# Mutating an antibody Fv against a uS10 domain protein

The target was the small ribosomal subunit protein uS10 domain-containing protein from Apansporoblastina.

Target sequence: MSTVVDKKEEIPTIDLGEVRNITITLSGTDRKIMNKFSKEFYDFIQKFDPSAKEPVILPTAEAVFTTRKSPCGNGTATFSKHTLRVFQRKFDLTAHDKNITRVAEFLKNSTIDAQLKVNF

Starting Fv, numbered sequentially along each chain: VH: EVQLQQSGAELVRAGSSVKMSCKASGYTFTKYFMNWVKQRPGQGLEWIGYIYPGNGNTKYNEKFKGKTTLTVDKSSSTAYMQLRSLTSEDSAVYFCARSYGPYIYGILLYWGQGTTLTVSS VL: DISMTQGTSSLSARLGDRVTISCRASQDISDDLNWYQQKPDGTVSLLIYYAKHLKSGVPSRFSGSGSGTDYSLTISTLEQEDIATYFCQQDYGLSTTFGGGTKLEIK

Computed backbone of the complex, before any changes:
Amino acid sequence: MSTVVDKKEEIPTIDLGEVRNITITLSGTDRKIMNKFSKEFYDFIQKFDPSAKEPVILPTAEAVFTTRKSPCGNGTATFSKHTLRVFQRKFDLTAHDKNITRVAEFLKNSTIDAQLKVNF
Amino acid sequence: EVQLQQSGAELVRAGSSVKMSCKASGYTFTKYFMNWVKQRPGQGLEWIGYIYPGNGNTKYNEKFKGKTTLTVDKSSSTAYMQLRSLTSEDSAVYFCARSYGPYIYGILLYWGQGTTLTVSS
Amino acid sequence: DISMTQGTSSLSARLGDRVTISCRASQDISDDLNWYQQKPDGTVSLLIYYAKHLKSGVPSRFSGSGSGTDYSLTISTLEQEDIATYFCQQDYGLSTTFGGGTKLEIK
Repeated sequence: MSTVVDKKEEIPTIDLGEVRNITITLSGTDRKIMNKFSKEFYDFIQKFDPSAKEPVILPTAEAVFTTRKSPCGNGTATFSKHTLRVFQRKFDLTAHDKNITRVAEFLKNSTIDAQLKVNF
Repeated sequence: EVQLQQSGAELVRAGSSVKMSCKASGYTFTKYFMNWVKQRPGQGLEWIGYIYPGNGNTKYNEKFKGKTTLTVDKSSSTAYMQLRSLTSEDSAVYFCARSYGPYIYGILLYWGQGTTLTVSS
Repeated sequence: DISMTQGTSSLSARLGDRVTISCRASQDISDDLNWYQQKPDGTVSLLIYYAKHLKSGVPSRFSGSGSGTDYSLTISTLEQEDIATYFCQQDYGLSTTFGGGTKLEIK
């Protein structure tokens, strides 16, 4: 055992809840907003889990679809190509239940879609 | 027993820099946030920032960015605060304070005795 | 960003009195509110954490109450050793902030 045991440390009461491992996945369609929010969110979660690692940048999901440019054309139809990109970031943190609630509140007020999973 | 022993009083000239220390004992230094708090004479407490000794991560109150640098020496279990470009407004007592627990950073359970800094013109 | 206001900077009370010190946050802080005592010699110690939980070793005459934006520290029966300045602190926001303090004196 390499860790020193702190014999006089006070343990928080049940009002803070259990310590849990959670994974949060952010998804959005604007890279600039995603990058800015991811930085802000990373700074926020370090308050609760100082060992939290930087977010994992997940592969961008792409959807390609085509629309007609001119429905009234005088012969050959022309088309516009559109690409939708979804940027994703994965965060892992360990926190008390009370702090997980605070994390959920932080995420609720953003334009970024967020999924929160409890691991274990 | 947890103890935070801060360095002695400092008298320094305006425009210079100072580095004060906070030596921790009685616990695993790398597992808890170390916070720093300023108190000007006759005034209240003002949070400066924290450092997490395990990885060196810091967070500063915006008022102290550019003024303050927080560091640690893990081998000696000592936290340091450097203040630069000193003015009379930096004359104060400075406390180090350890967090309550590993996942509870902002409850300041153990406090050092304070270091008095006097900045002379 | 979250400011903390203690309504009174100084209080005088008699030994044995019930004393209440107030603290108001600029927004709901969900009980992330701590109370600290600073003795005249400058020593600072934690009294109450998470709005109402008494730190081990703190006399039971101290209690915390409140919710949302409004919080209070109460000393049920004032004793001589309670001469001190009392600070509230929020730990809800990205940065923690303290109230201005309430200096308690005995008449």

All structures and binding outcomes here were computed predictions, untested by experiment.

## The flanking loops of both chains

Round 1 made heavy-chain Y52E in CDR-H2, where Tyr52 lay against target Pro50. The mutation appeared to impair predicted binding, and the starting design remained the parent. The variant could not be placed reliably on the target, but a charged carboxylate was probably a poor substitute for an aromatic ring beside a nonpolar proline.

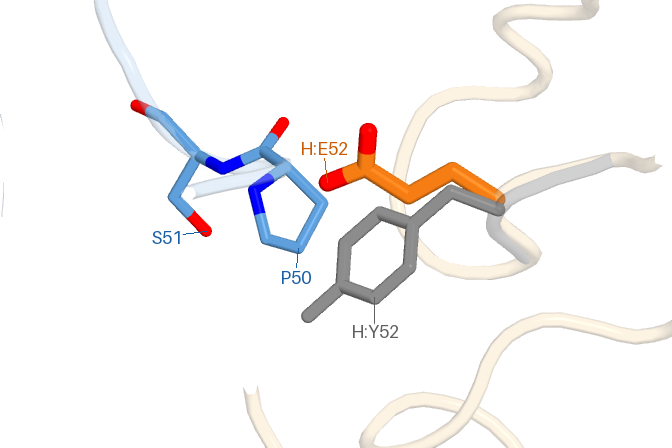
Heavy-chain Y52E is overlaid on the parent's pose near target Pro50 and Ser51, with the old side chain gray, the new one orange and target residues blue. Here and below, any dashes link polar atoms that lie close in one sampled model; a bond that most other predictions lack is treated as absent in the text.

Round 2 examined light-chain Y92E and G93D in CDR-L3. Tyr92 rested on target Arg102, hydrogen-bonded to it through the backbone and also bonded to target Glu105, while the Gly93 backbone bonded to target Lys47. Predicted binding was greatly diminished, and the pair was dropped. No dependable pose emerged. Losing the ring, restricting the glycine backbone or bringing negative charge near Glu105 could each have contributed.

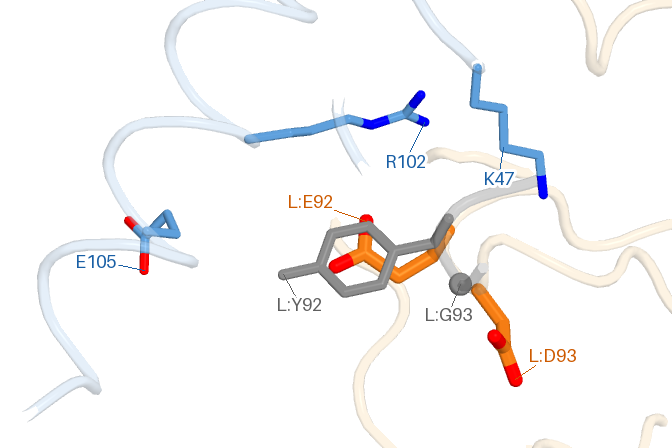
Light-chain Y92E and G93D are shown with target Lys47, Arg102 and Glu105.

In round 3, light-chain D32E lengthened a CDR-L1 side chain that formed salt bridges with target Lys98 and Arg102. The mutation was expected to leave affinity essentially intact and was not kept. Glu32 packed and paired with Arg102 but no longer bridged to Lys98, and light-chain Tyr92 lost its bond to target Glu105. Keeping a negative charge by this basic patch may have sufficed.

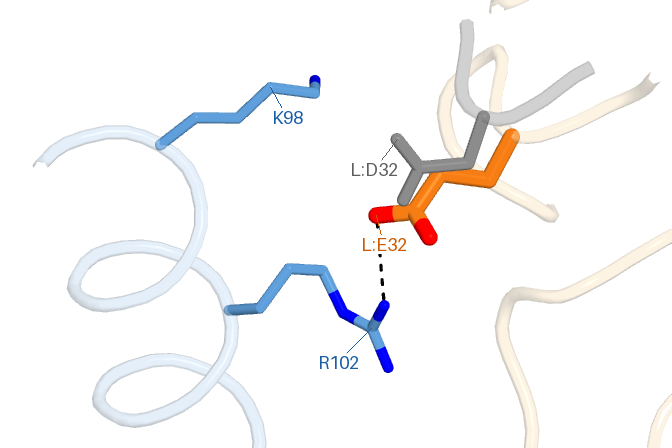
Light-chain D32E is shown with target Lys98 and Arg102.

Round 4 combined heavy-chain Y32N with light-chain Y49N. Tyr32, in CDR-H1, packed against and hydrogen-bonded to target Glu9, whereas framework Tyr49 only grazed target Thr13. With these mutations, the prediction was that affinity would probably stay put, and the parent was retained. Asn32 found no lasting contact, Asn49 brushed target Ile14, and heavy-chain Pro102 settled against target Pro50. The Glu9 contact therefore seemed dispensable, or at least replaceable.

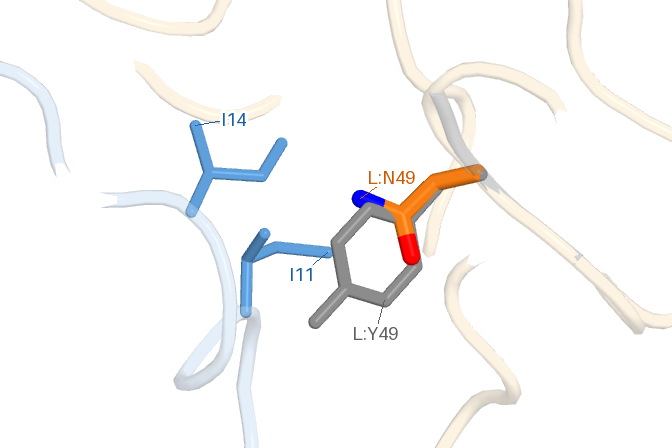
Light-chain Y49N is shown near target Ile11 and Ile14, with the parent overlaid on the variant's pose.

## CDR-H3, CDR-L3 and their neighbors

Round 5 introduced heavy-chain F33V, Y100N and G101S. Phe33, in CDR-H1, lay against target Lys47 and Pro50. In CDR-H3, Tyr100 touched target Glu10 and Pro12, and Gly101 had no stable partner. Put simply, the mutations were predicted to make the binder stick far more tightly, and this variant became the parent.

Val33 kept the Pro50 contact, Asn100 met target Ile11, and Ser101 remained unengaged. Heavy-chain Tyr50 gained packing against Pro50 and a hydrogen bond to the target Gln46 backbone, while heavy-chain Tyr52 reached target Ser51. Some polar contacts disappeared, including the salt bridge from light-chain Asp32 to target Arg102. The smaller valine may have let CDR-H2 settle closer, although no mutation could be credited individually.

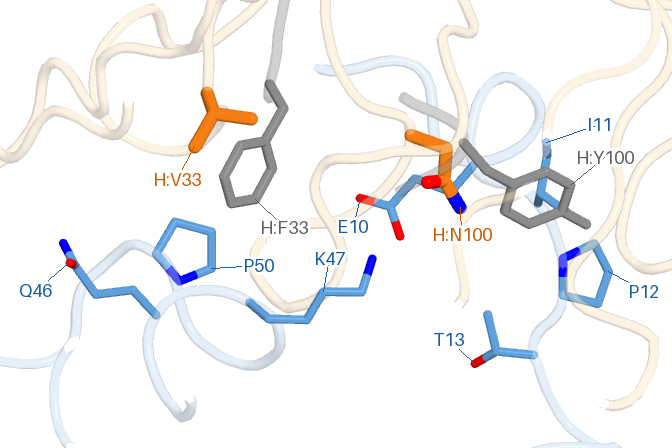
Heavy-chain Y100N and F33V are shown with target Glu10 through Thr13, Gln46, Lys47 and Pro50.

Round 6 made light-chain T96D at a CDR-L3 position with no persistent target contact. It appeared to impair modelled binding and was discarded. Asp96 formed a salt bridge with target Lys47, but light-chain Asp91 lost its own bridge to that lysine. The carboxylates may have competed for one partner, at a cost that new contacts elsewhere, with target Phe48 and Lys98, did not repay.

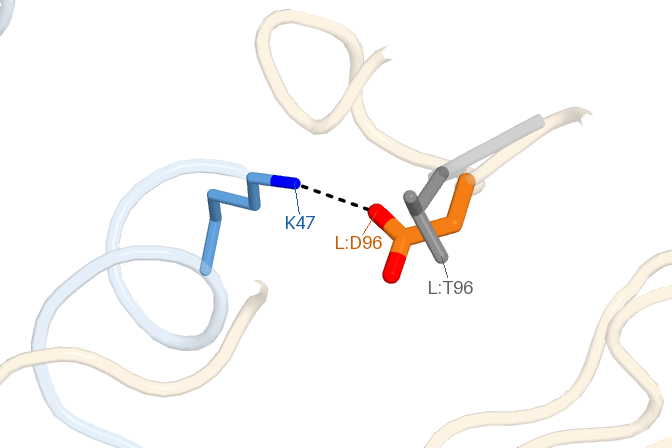
Light-chain T96D is shown with target Lys47.

Round 7 examined heavy-chain N100F and Y103Q with light-chain Y92F. On the target, Asn100 touched Ile11, Tyr103 lay against Val19 and Thr94, and Tyr92 held Arg102. Computed binding was diminished, so the parent stood. Phe100 spanned target Glu10, Ile11 and Pro12, Gln103 touched target Val19 and His96, and Phe92 preserved the Arg102 contacts. Heavy-chain Tyr105 moved from target Lys47 to Phe48 and Asp49. Exchanging the ring at 103 for a flexible polar side chain was one possible cause, but it was not isolated.

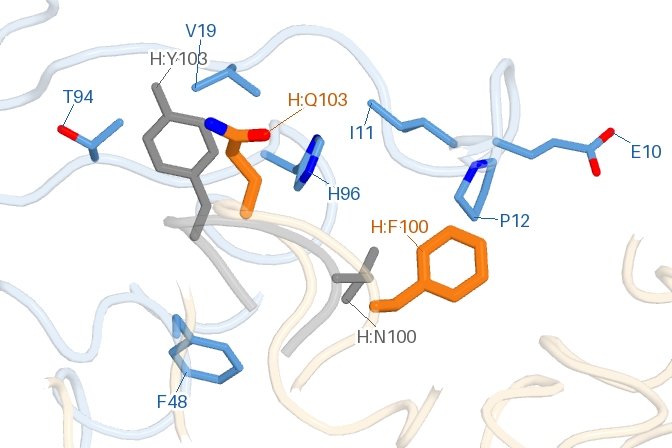
Heavy-chain Y103Q and N100F are shown with target Glu10 through Pro12, Val19, Thr94 and His96.

Round 8 paired heavy-chain Y105S with light-chain G93Y. Both original residues engaged target Lys47, Tyr105 by packing and Gly93 by a backbone hydrogen bond. The mutations were expected to lower affinity sharply and were rejected. Ser105 bonded to the Lys47 backbone, and Tyr93 kept its backbone bond while reaching target Phe44. However, the binder shifted, and heavy-chain Tyr50, Asn55 and Asn57 lost contacts with target Pro50, Ser51 and Ala52, respectively. A bulky ring in place of glycine may have levered CDR-H2 away, though the serine could also have contributed.

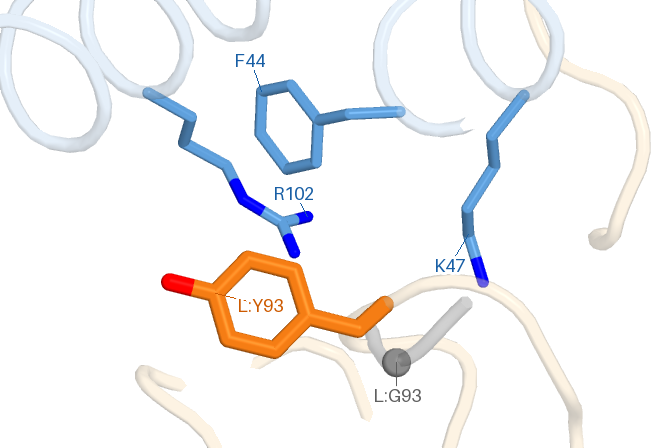
Light-chain G93Y is shown with target Phe44, Lys47 and Arg102.

Round 9 combined heavy-chain Y105P with light-chain Y49M and Y92M, replacing tyrosines that rested on target Lys47, Ile11 and Arg102, respectively. With this combination, affinity was predicted to fall steeply, and the parent was kept. The modelled complex was too uncertain to yield contacts. Removing aromatic surface at several sites may have been too much at once, but the loss could not be assigned to any one mutation.

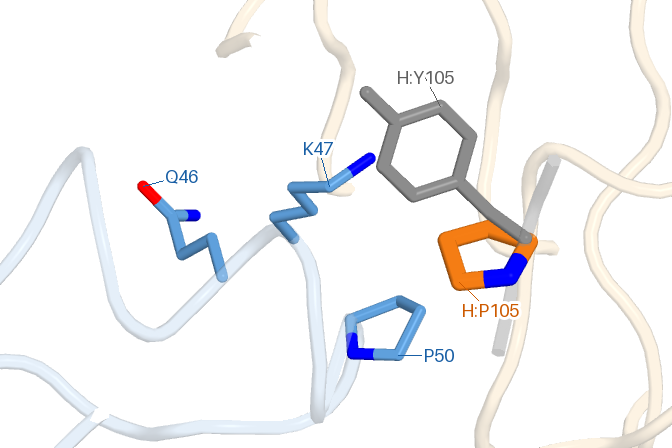
Heavy-chain Y105P is shown with target Gln46, Lys47 and Pro50.

## The surfaces facing target Pro50 and Ile11

Round 10 made heavy-chain P102L in CDR-H3, where Pro102 only skimmed target Pro50. In short, the mutation made the binder stick more tightly in the prediction, and it was carried into a new parent. Leu102 packed against Pro50, heavy-chain Thr58 and Lys59 gained contacts with target Gln46, and heavy-chain Tyr103 reached target Asp49. The longer hydrophobic side chain probably filled space that proline had left open.

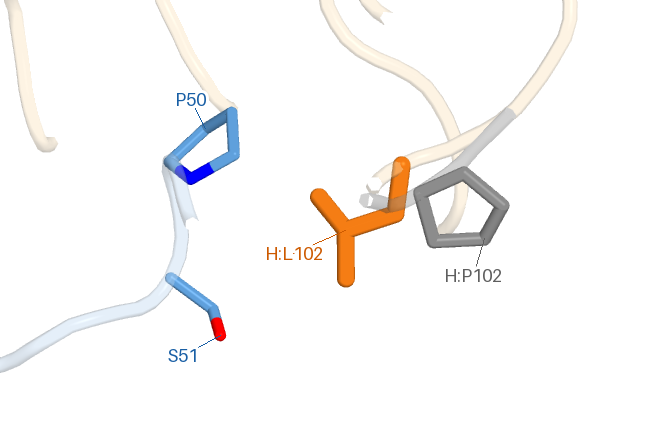
Heavy-chain P102L is shown with target Pro50 and Ser51.

Round 11 altered CDR-H2 with heavy-chain Y50V, N57I and K59E. All the original residues hydrogen-bonded to the target backbone: Tyr50 at Gln46, Asn57 at Pro50 and Ala52, and Lys59 at Asp43. Tyr50 also leaned on Pro50, and Lys59 on Gln46. The mutations appeared to impair predicted binding severely and were dropped. No trustworthy pose was obtained. Valine and isoleucine side chains cannot hydrogen-bond, and glutamate could have repelled Asp43, so each was a plausible contributor.

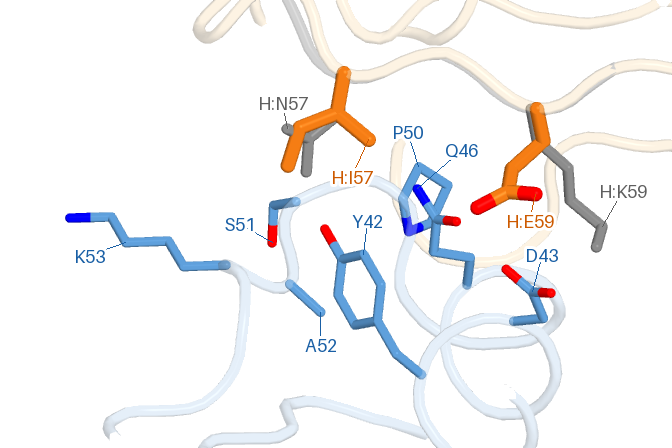
Heavy-chain N57I and K59E are overlaid on the parent's pose near target Asp43, Gln46 and Pro50 through Lys53.

Round 12 examined heavy-chain I107P with light-chain Y49H and S56N. Ile107, in CDR-H3, grazed target Ile11, Tyr49 packed against it, and Ser56, in CDR-L2, had no regular partner. Predicted binding was greatly diminished, leaving the parent in place. Pro107 still grazed Ile11, His49 lay against target Ile11 and Ile14, and Asn56 brushed target Glu10 and Pro12. Elsewhere, heavy-chain Thr58 and Lys59 lost their hold on target Gln46 and Asp43. The local contacts did not explain the result, although proline might have distorted CDR-H3.

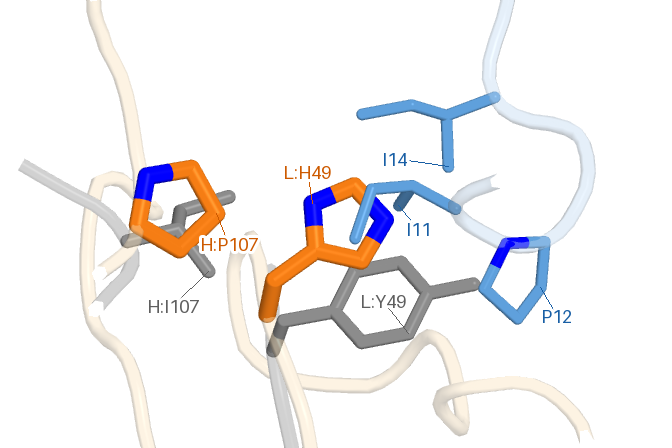
Light-chain Y49H and heavy-chain I107P are shown with target Ile11, Pro12 and Ile14.

Round 13 tested heavy-chain Y50Q alone, replacing the tyrosine that bonded to the target Gln46 backbone and lay against target Pro50. It was expected to lower affinity and was not kept. Gln50 scarcely reached Pro50, and heavy-chain Thr58 and Lys59 again lost their contacts. Gains elsewhere at target Glu10 and Phe48 did not compensate. Tyrosine probably suited this site because its rigid ring both covered the proline and positioned a hydroxyl group.

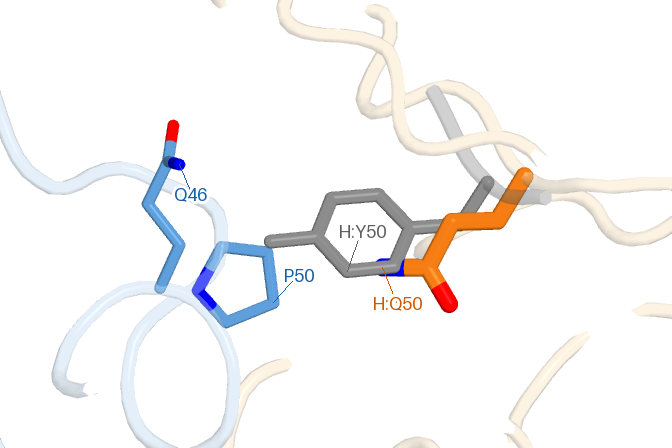
Heavy-chain Y50Q is shown with target Gln46 and Pro50.

## The middle of CDR-H3

Round 14 combined heavy-chain N100Y and Y105P. Asn100 touched target Ile11, and Tyr105 lay across target Lys47 and Pro50. With these mutations, the prediction was that affinity would probably increase, and the variant became the parent. The restored Tyr100 packed against Ile11, Pro105 kept the Pro50 contact, and light-chain His53 gained a hydrogen bond to target Asp15. Tyrosine may have covered Ile11 better, or proline may have steadied the loop. Y105P was evidently tolerated here, suggesting that the loss in round 9 depended on the accompanying mutations or the earlier parent.

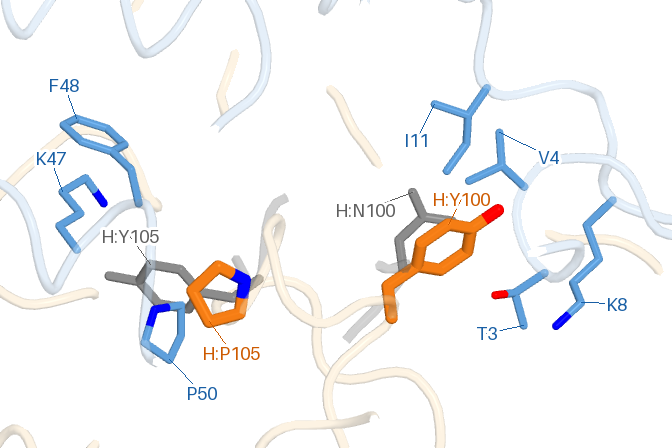
Heavy-chain N100Y and Y105P are shown with target residues including Ile11, Lys47, Phe48 and Pro50.

Round 15 paired heavy-chain Y103G with light-chain Y92F. Tyr103 covered target Val19, Asp49 and Thr94, while Tyr92 held target Arg102. Put simply, the pair was predicted to make the binder stick less tightly, and it was set aside. Gly103 made only glancing contact with target Phe48, His96 and Asn99, whereas Phe92 retained its packing and backbone bond. Loss of the ring at 103 was the likelier cause, although Y92F accompanied it here as in round 7.

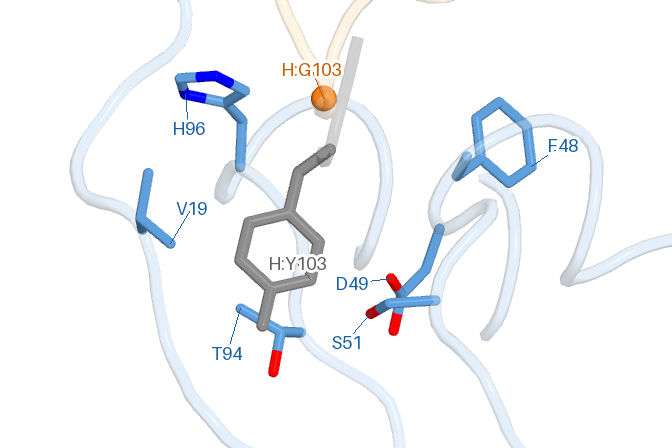
Heavy-chain Y103G is shown with target Val19, Phe48, Asp49, Ser51, Thr94 and His96.

## The interface as a whole

The best design came from round 14 and was predicted to bind far better than the start, with a confidently modelled interface. It carried heavy-chain F33V, G101S, P102L and Y105P, with the light chain unchanged.

Final sequence: VH: EVQLQQSGAELVRAGSSVKMSCKASGYTFTKYVMNWVKQRPGQGLEWIGYIYPGNGNTKYNEKFKGKTTLTVDKSSSTAYMQLRSLTSEDSAVYFCARSYSLYIPGILLYWGQGTTLTVSS VL: DISMTQGTSSLSARLGDRVTISCRASQDISDDLNWYQQKPDGTVSLLIYYAKHLKSGVPSRFSGSGSGTDYSLTISTLEQEDIATYFCQQDYGLSTTFGGGTKLEIK

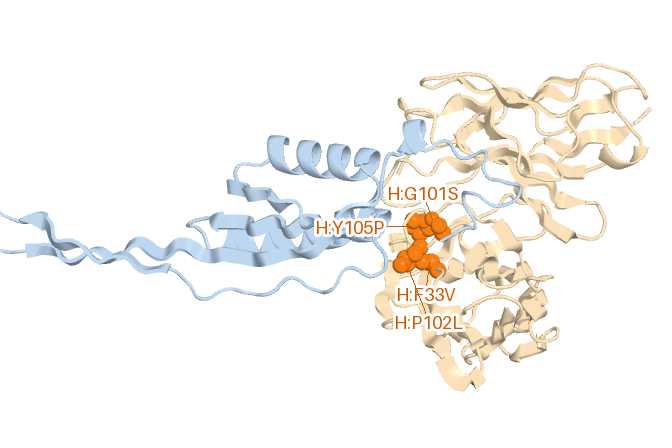
The final complex is shown with the target pale blue, the binder pale orange and side chains that differ from the start as orange spheres.

The predictions favored a nonpolar enclosure for target Pro50, built from heavy-chain Val33, Tyr50, Tyr52, Leu102 and Pro105. Single mutations gave the clearest evidence, supporting tyrosines at 50 and 52 and leucine at 102. Beside this enclosure, the favored design kept polar heavy-chain Asn55, Asn57 and Lys59 bonded to the target backbone, with the lysine also pairing with target Asp43.

Less directly, the predictions favored an aromatic ring at heavy-chain 103 over target Val19 and Thr94, and another at light-chain 92 against target Arg102. Heavy-chain Tyr100 and light-chain Tyr49 covered target Ile11, while acidic Asp91 and small Gly93 of the light chain held target Lys47. The changes to avoid were polar replacements for the tyrosines around Pro50, extra carboxylates near Lys47, and combinations that added bulk at light-chain 93 or otherwise loosened the hold of CDR-H2.